An isoleucine near the N-terminus of putative enoyl-CoA hydratase 1 from Shimia offers a branched, nonpolar side chain on a stretch of loop. Together with neighbouring loops, a strand and some helical residues, it forms the site addressed here by a 124-residue nanobody. All structures and binding effects described below are computed, and none of the binders has been made or measured.

Target sequence: MISRILKLEDGVGCEFGLSKWVQIEPSMITAFAQATGEQPESSAPDVAPSFLTLSLLSQMIADAVPRTEAESTGINYGFDRVRFVTPVIAGAEIRGRFTLAKYAEPQPGVIETQWNVTVEIKDEEKPALVAQWKNLRFEKDTATLAQAS

Starting nanobody: QVQLVESGGGLVQPGGSLRLSCAASGFTLSTYAMGWFRQDPGKEREFVAALNPFGGKAAYADSVKGRFTISRDNAKNTLYLQMNNPKPEDTAVYYCARATYQRWVLYISDFGYWGQGTQVTVSS

Residues are numbered sequentially along each chain, without an antibody numbering scheme. The isoleucine is the target's Ile5, and in the starting model it meets the binder's Phe37 and Phe47 from the framework and Phe111 from CDR3. CDR3 also forms backbone hydrogen bonds with the target's Ser3, Ile5, Leu6, Phe16 and Leu18, while CDR2 lies along target residues 14 to 18 and beside Leu6. Every substitution is in the binder, and each variant is compared with its parent, the best design up to that point.

Problem: What does Phe111Asn, in CDR3, do to the starting design?

Solution: The variant is predicted to bind far worse, and the parent stays. Phe111 rests against the target's Ile5, but with asparagine there the model cannot place the nanobody with confidence. A small polar amide is probably a poor replacement for a ring that covers a hydrocarbon side chain.

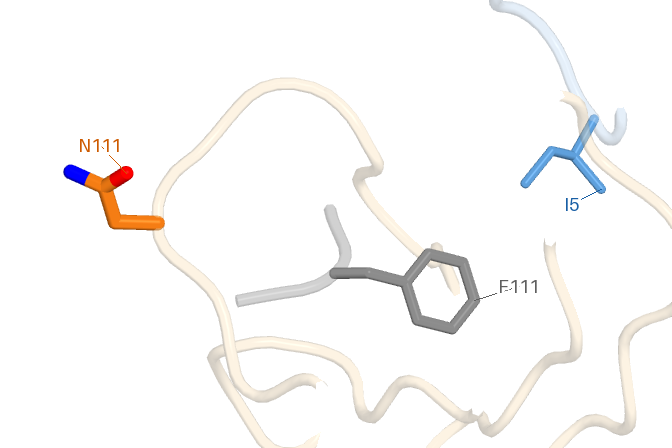
Phe111Asn near Ile5, with the variant laid onto the parent's pose, the old side chain in gray, the new one in orange and the target in blue. Each close-up shows one of several predicted models, with close polar atoms joined by dashes; a bond that most other predictions lack is treated as absent in the text.

Problem: How does the binder respond to Lys57Asp in CDR2?

Solution: It is expected to be a weaker binder, so Lys57 is kept. The long lysine side chain lies against the target's Cys14, whereas aspartate makes no lasting contact with the target. Lost reach is a likely cause, and a negative charge near the target's Asp10 may add to the cost.

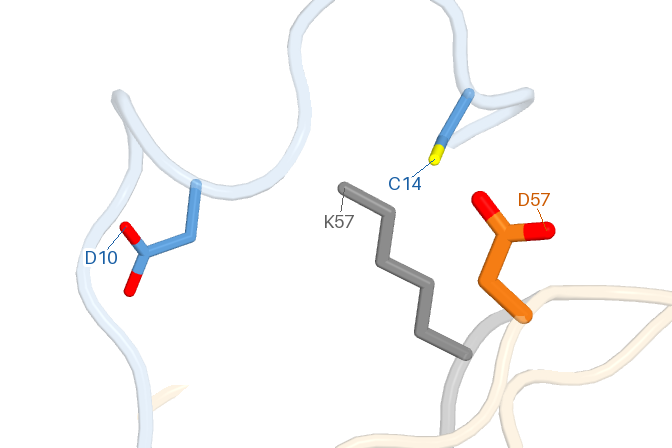
Lys57Asp, shown with the target's Asp10 and Cys14.

Problem: What follows from Ala50Pro, also in CDR2?

Solution: This substitution is predicted to be beneficial, and the variant becomes the parent. Alanine only grazes the target's Ile5, while proline sits firmly against it. The compact ring appears to fill a small gap with nonpolar surface. Proline also restricts the backbone, which could help if it holds a shape that already suits the target.

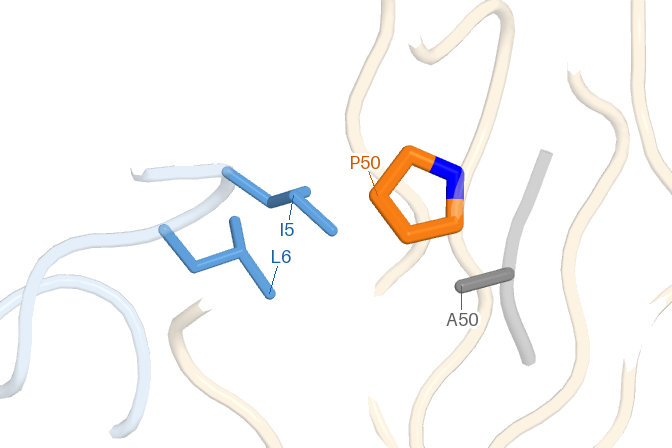
Ala50Pro beside the target's Ile5 and Leu6.

Problem: How does the CDR3 pair Tyr107Asn + Phe111Tyr compare with the parent?

Solution: It comes out behind in the prediction and is dropped. Tyr107 spans the target's Ile2, Arg4, Thr68 and Glu69 and hydrogen bonds to the Glu69 backbone. Asparagine loses that bond and only brushes Ser3, Arg4, Ile5 and Arg67. Tyr111 still lies against Ile5, but elsewhere the binder's Trp104 loses the target's Pro66, and Leu106 loses Thr68. The contacts point toward position 107, although this variant cannot separate the two substitutions.

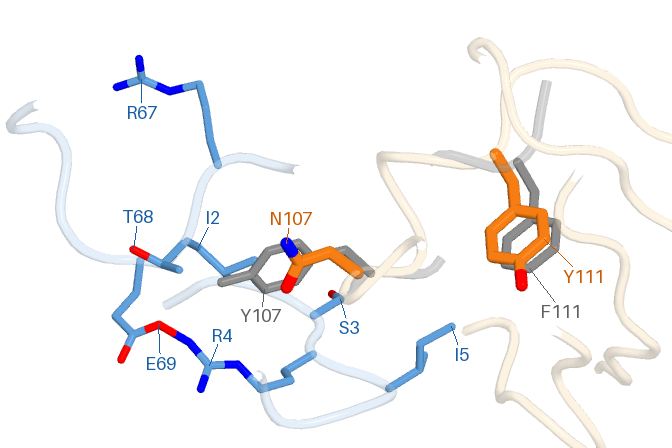
Tyr107Asn + Phe111Tyr, with the target's Ile2 to Ile5 and Arg67 to Glu69.

Problem: What happens with Tyr107Ile in CDR3?

Solution: The prediction is for a much weaker binder, and Tyr107 stays. The variant has no reliable pose, so its contacts cannot be read. In the parent, tyrosine bridges the target's N-terminal loop and the loop carrying Thr68 and Glu69. Isoleucine is shorter and has no hydroxyl, which suggests that nonpolar character alone is not enough here.

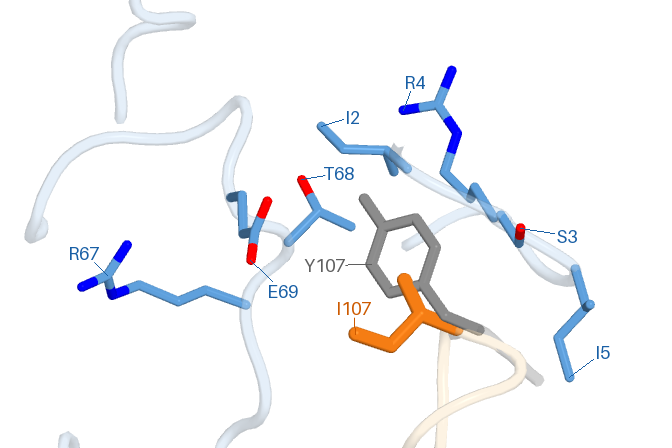
Tyr107Ile among target residues including Ile2, Arg4, Thr68 and Glu69.

Problem: What is the effect of Phe111Leu in CDR3?

Solution: The variant is predicted to bind worse and is set aside. Leucine makes only glancing contact with the target's Ile5, which phenylalanine presses against, and the binder's Leu106 loses its contact with Thr68. The penalty is smaller than for asparagine on the earlier parent. Together, the results suggest that this position needs both a nonpolar surface and the reach of a ring.

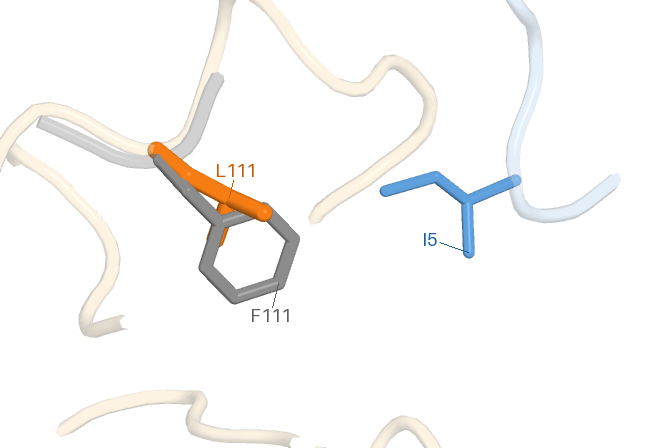
Phe111Leu next to the target's Ile5.

Problem: Where does Pro50Phe, in CDR2, leave the design?

Solution: The substitution is predicted to be deleterious, so proline remains. Phenylalanine keeps the contact with the target's Ile5 and adds one with Leu6, so the contacts do not explain the result. The larger ring may crowd its neighbours, or the backbone restraint of proline may be missed. Either would fit with proline also outperforming alanine.

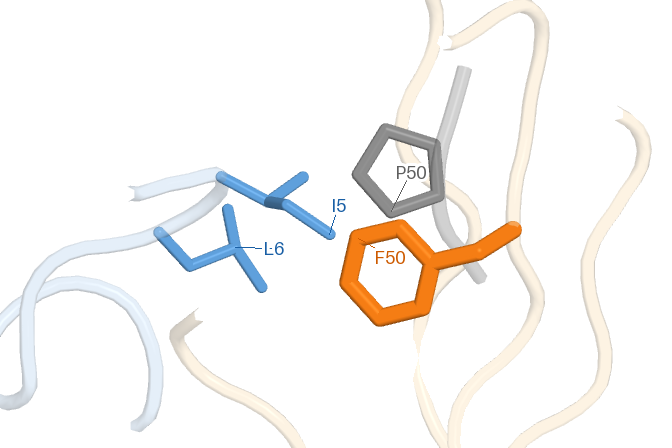
Pro50Phe with the target's Ile5 and Leu6.

Problem: How does Lys57Arg + Arg103Asn, spanning CDR2 and CDR3, fare?

Solution: It falls far behind in the prediction, and the parent is unchanged. No dependable binding pose emerges. In the parent, Lys57 meets the target's Cys14, while Arg103 lies on Ala64 and Pro66 and hydrogen bonds to the Asp63 backbone. Arginine preserves the charge at 57, and asparagine gives up both length and charge at 103. The latter is the bigger chemical change, but either could be responsible.

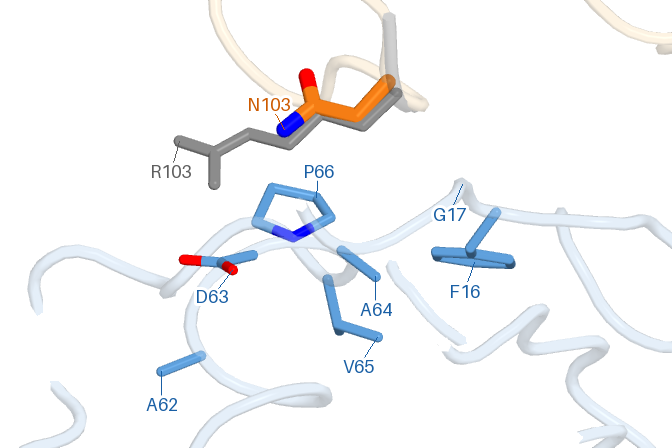
Arg103Asn, shown with the target's Phe16, Gly17 and Ala62 to Pro66.

Problem: What comes of Pro50Lys + Phe54Asp in CDR2?

Solution: This variant is expected to be a far weaker binder and is not carried forward. The model finds no convincing placement for it. The parent's Pro50 contacts the target's Ile5, and its Phe54 lies along the stretch from Glu15 to Leu18. Both substitutions put a charge where a nonpolar ring was. Lysine beside Ile5 and aspartate near Glu15 are each plausible liabilities, though their shares are unknown.

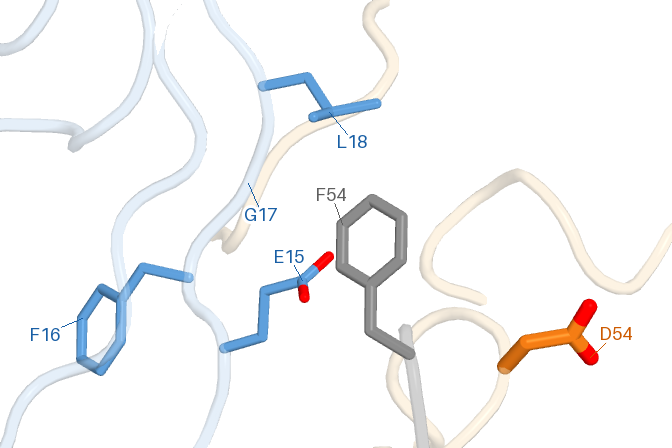
Phe54Asp alongside the target's Glu15, Phe16, Gly17 and Leu18.

Problem: What does Ala59Phe in CDR2 do?

Solution: The variant is predicted to bind better and takes over as the parent, carrying Pro50 with it. Alanine scarcely reaches the target's Leu6, whereas phenylalanine settles against both Leu6 and Asp10. The gain probably comes from covering more of the leucine. Unlike position 50, this position seems to have room for an aromatic ring.

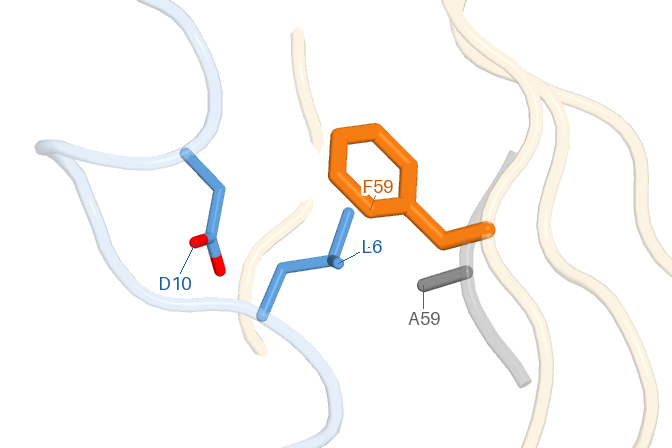
Ala59Phe near the target's Leu6 and Asp10.

Problem: How does Phe59Tyr + Arg103Lys, in CDR2 and CDR3, compare?

Solution: The pair is predicted to be strongly deleterious, and both parent residues stay. The variant's pose is too uncertain to interpret. Tyrosine adds a hydroxyl to the ring that meets the target's Leu6 and Asp10. Lysine keeps the charge of Arg103 but lacks its guanidinium group, and may not reproduce its hydrogen bond to the Asp63 backbone or its fit on Ala64 and Pro66. Neither change is isolated, but substitutions that look conservative can clearly add up to a large predicted loss.

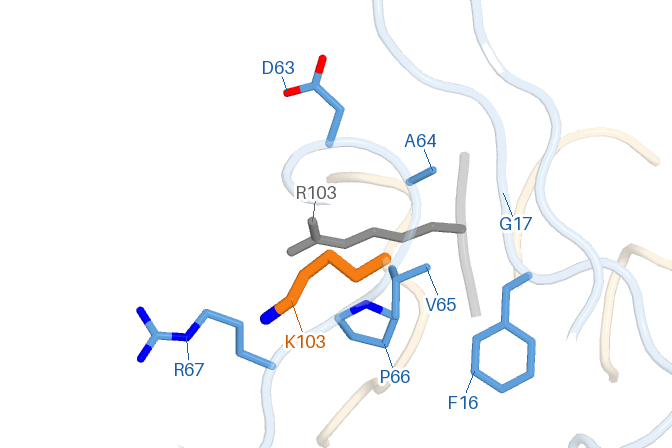
Arg103Lys, with the variant laid onto the parent's pose, near the target's Phe16, Gly17 and Asp63 to Arg67.

Problem: What results from Lys57Trp + Phe59Pro in CDR2?

Solution: The variant comes out far behind in the prediction and is discarded. In this parent, Lys57 contacts the target's Cys14 and hydrogen bonds to the Asp10 backbone, while Phe59 covers Leu6 and Asp10. Tryptophan and proline each do little more than skim Leu6. The binder's Phe37 gains contact with Ile5, but Pro50 loses Leu6, Phe54 loses Gly17 and Tyr107 loses Ile2. Such scattered changes suggest that the pair shifts how the nanobody sits.

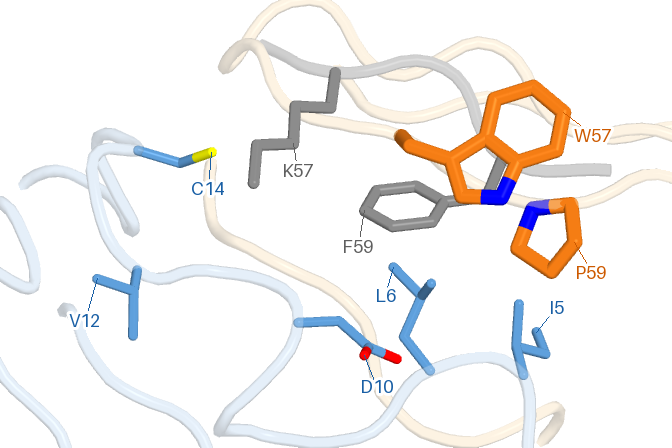
Lys57Trp + Phe59Pro, with the target's Ile5, Leu6, Asp10, Val12 and Cys14.

Problem: What does Tyr107Ile do now that the parent carries Phe59?

Solution: It is predicted to bind worse, though by less than before, and tyrosine is retained. This time there is a pose to inspect. Isoleucine contacts the target's Ile2 and Ser3, but gives up Arg4, Thr68, Glu69 and the hydrogen bond to the Glu69 backbone. The binder's Phe37 picks up Ile5, which evidently does not compensate. Isoleucine touches just one of the loops that tyrosine joins, supporting the idea that the bridge matters.

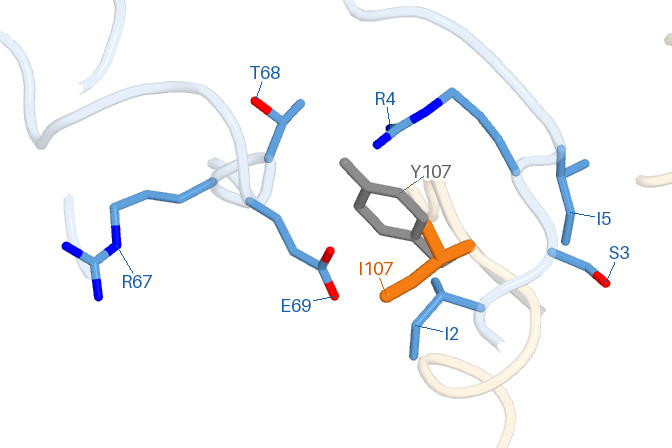
Tyr107Ile, drawn with the target's Ile2 to Ile5 and Arg67 to Glu69.

Problem: How does the design respond to Leu106Tyr + Ile108Gln in CDR3?

Solution: It is expected to be a stronger binder and becomes the parent. Tyr106 keeps the backbone hydrogen bonds with the target's Ile5 and Leu6 and the contacts with Lys7, Pro66 and Thr68. It no longer packs against Leu6, but it reaches Leu8 and Arg67 and hydrogen bonds to the Pro66 backbone. Gln108 keeps the backbone bond with Ser3 while losing isoleucine's packing there.

Elsewhere, the binder's Phe37 gains Ile5, and Arg103 loses both its contact with Ala64 and its bond to Asp63, so that bond appears dispensable in this setting. The longer, hydroxyl-bearing ring at 106 is a plausible source of the gain, but the credit belongs to the pair.

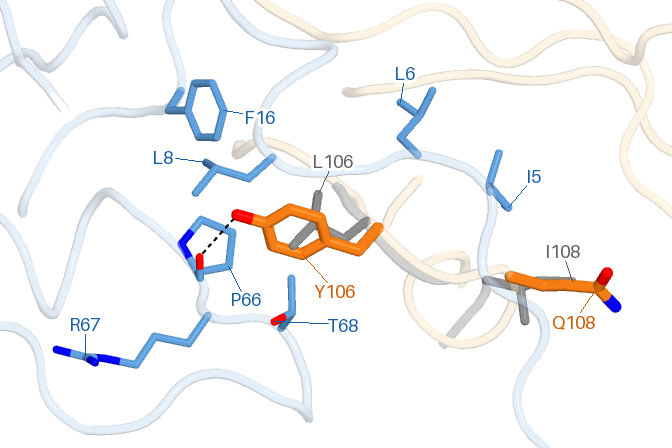
Leu106Tyr + Ile108Gln, with target residues including Ile5, Leu6, Leu8 and Pro66 to Thr68.

Problem: What is the outcome of Tyr107Ile + Gln108Val in CDR3?

Solution: The variant is predicted to bind far worse, and the parent stands. It cannot be positioned on the target with confidence. The substitutions remove the tyrosine that links the target's Ile2 and Arg4 to Thr68 and Glu69, and put valine where the binder's backbone pairs with Ser3. Tyr107Ile alone was unfavorable in earlier parents and may account for much of the loss, while the effect of valine is unresolved.

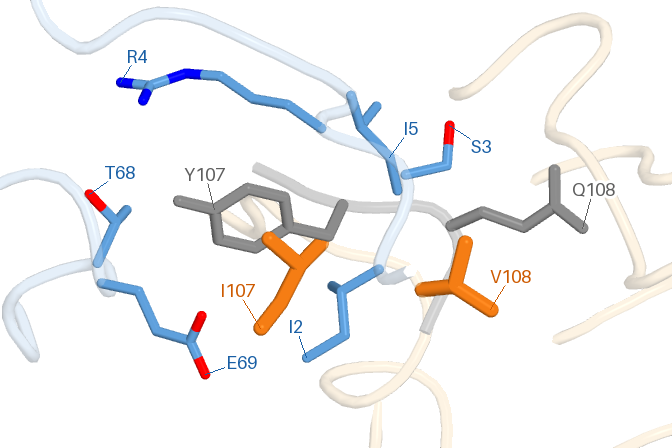
Tyr107Ile + Gln108Val, with the target's Ile2 to Ile5, Thr68 and Glu69.

The best design overall is Ala50Pro + Ala59Phe + Leu106Tyr + Ile108Gln. It is predicted to bind far better than the starting nanobody, and its modelled interface is moderately confident.

Final nanobody: QVQLVESGGGLVQPGGSLRLSCAASGFTLSTYAMGWFRQDPGKEREFVAPLNPFGGKAFYADSVKGRFTISRDNAKNTLYLQMNNPKPEDTAVYYCARATYQRWVYYQSDFGYWGQGTQVTVSS

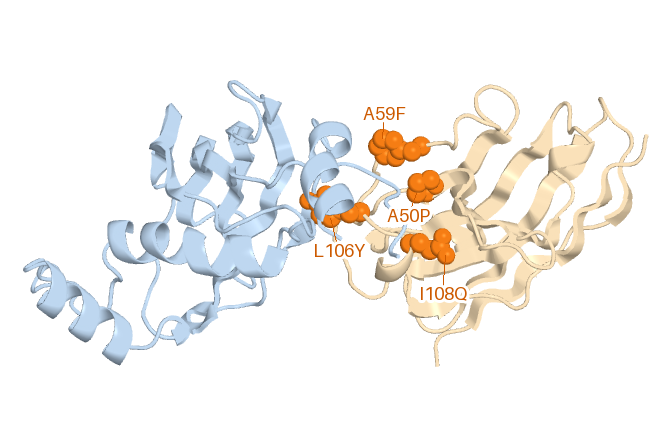
The whole final complex, with the target in pale blue, the binder in pale orange and the side chains that differ from the start as orange spheres.

The predictions favor a binder that covers the target's Ile5 and Leu6 with well-fitted nonpolar side chains. Around Ile5, that means phenylalanine at binder position 111 and a compact proline at 50, alongside the framework's Phe37 and Phe47. Over Leu6, it means phenylalanine at 59. The binder's Trp104 lies across Leu6, Cys14, Phe16 and Pro66 among others, although it is never varied and its importance is inferred from contacts alone.

The predictions also favor a CDR3 that pairs its backbone with the target's Ser3, Ile5 and Leu6 while extending long aromatic side chains toward the loop from Pro66 to Glu69. Tyr107 has the clearest support, and Tyr106 is supported in combination with Gln108. Lysine at 57 suits the surface around Cys14. Phe54 and Arg103 are reasonable to keep, though they are only ever replaced alongside another residue.

The changes to avoid, by these predictions, are a smaller or amide side chain at 111, a bulky ring at 50, an acid at 57, charges at 50 and 54 together, and any replacement for Tyr107 too short to span the target's two loops.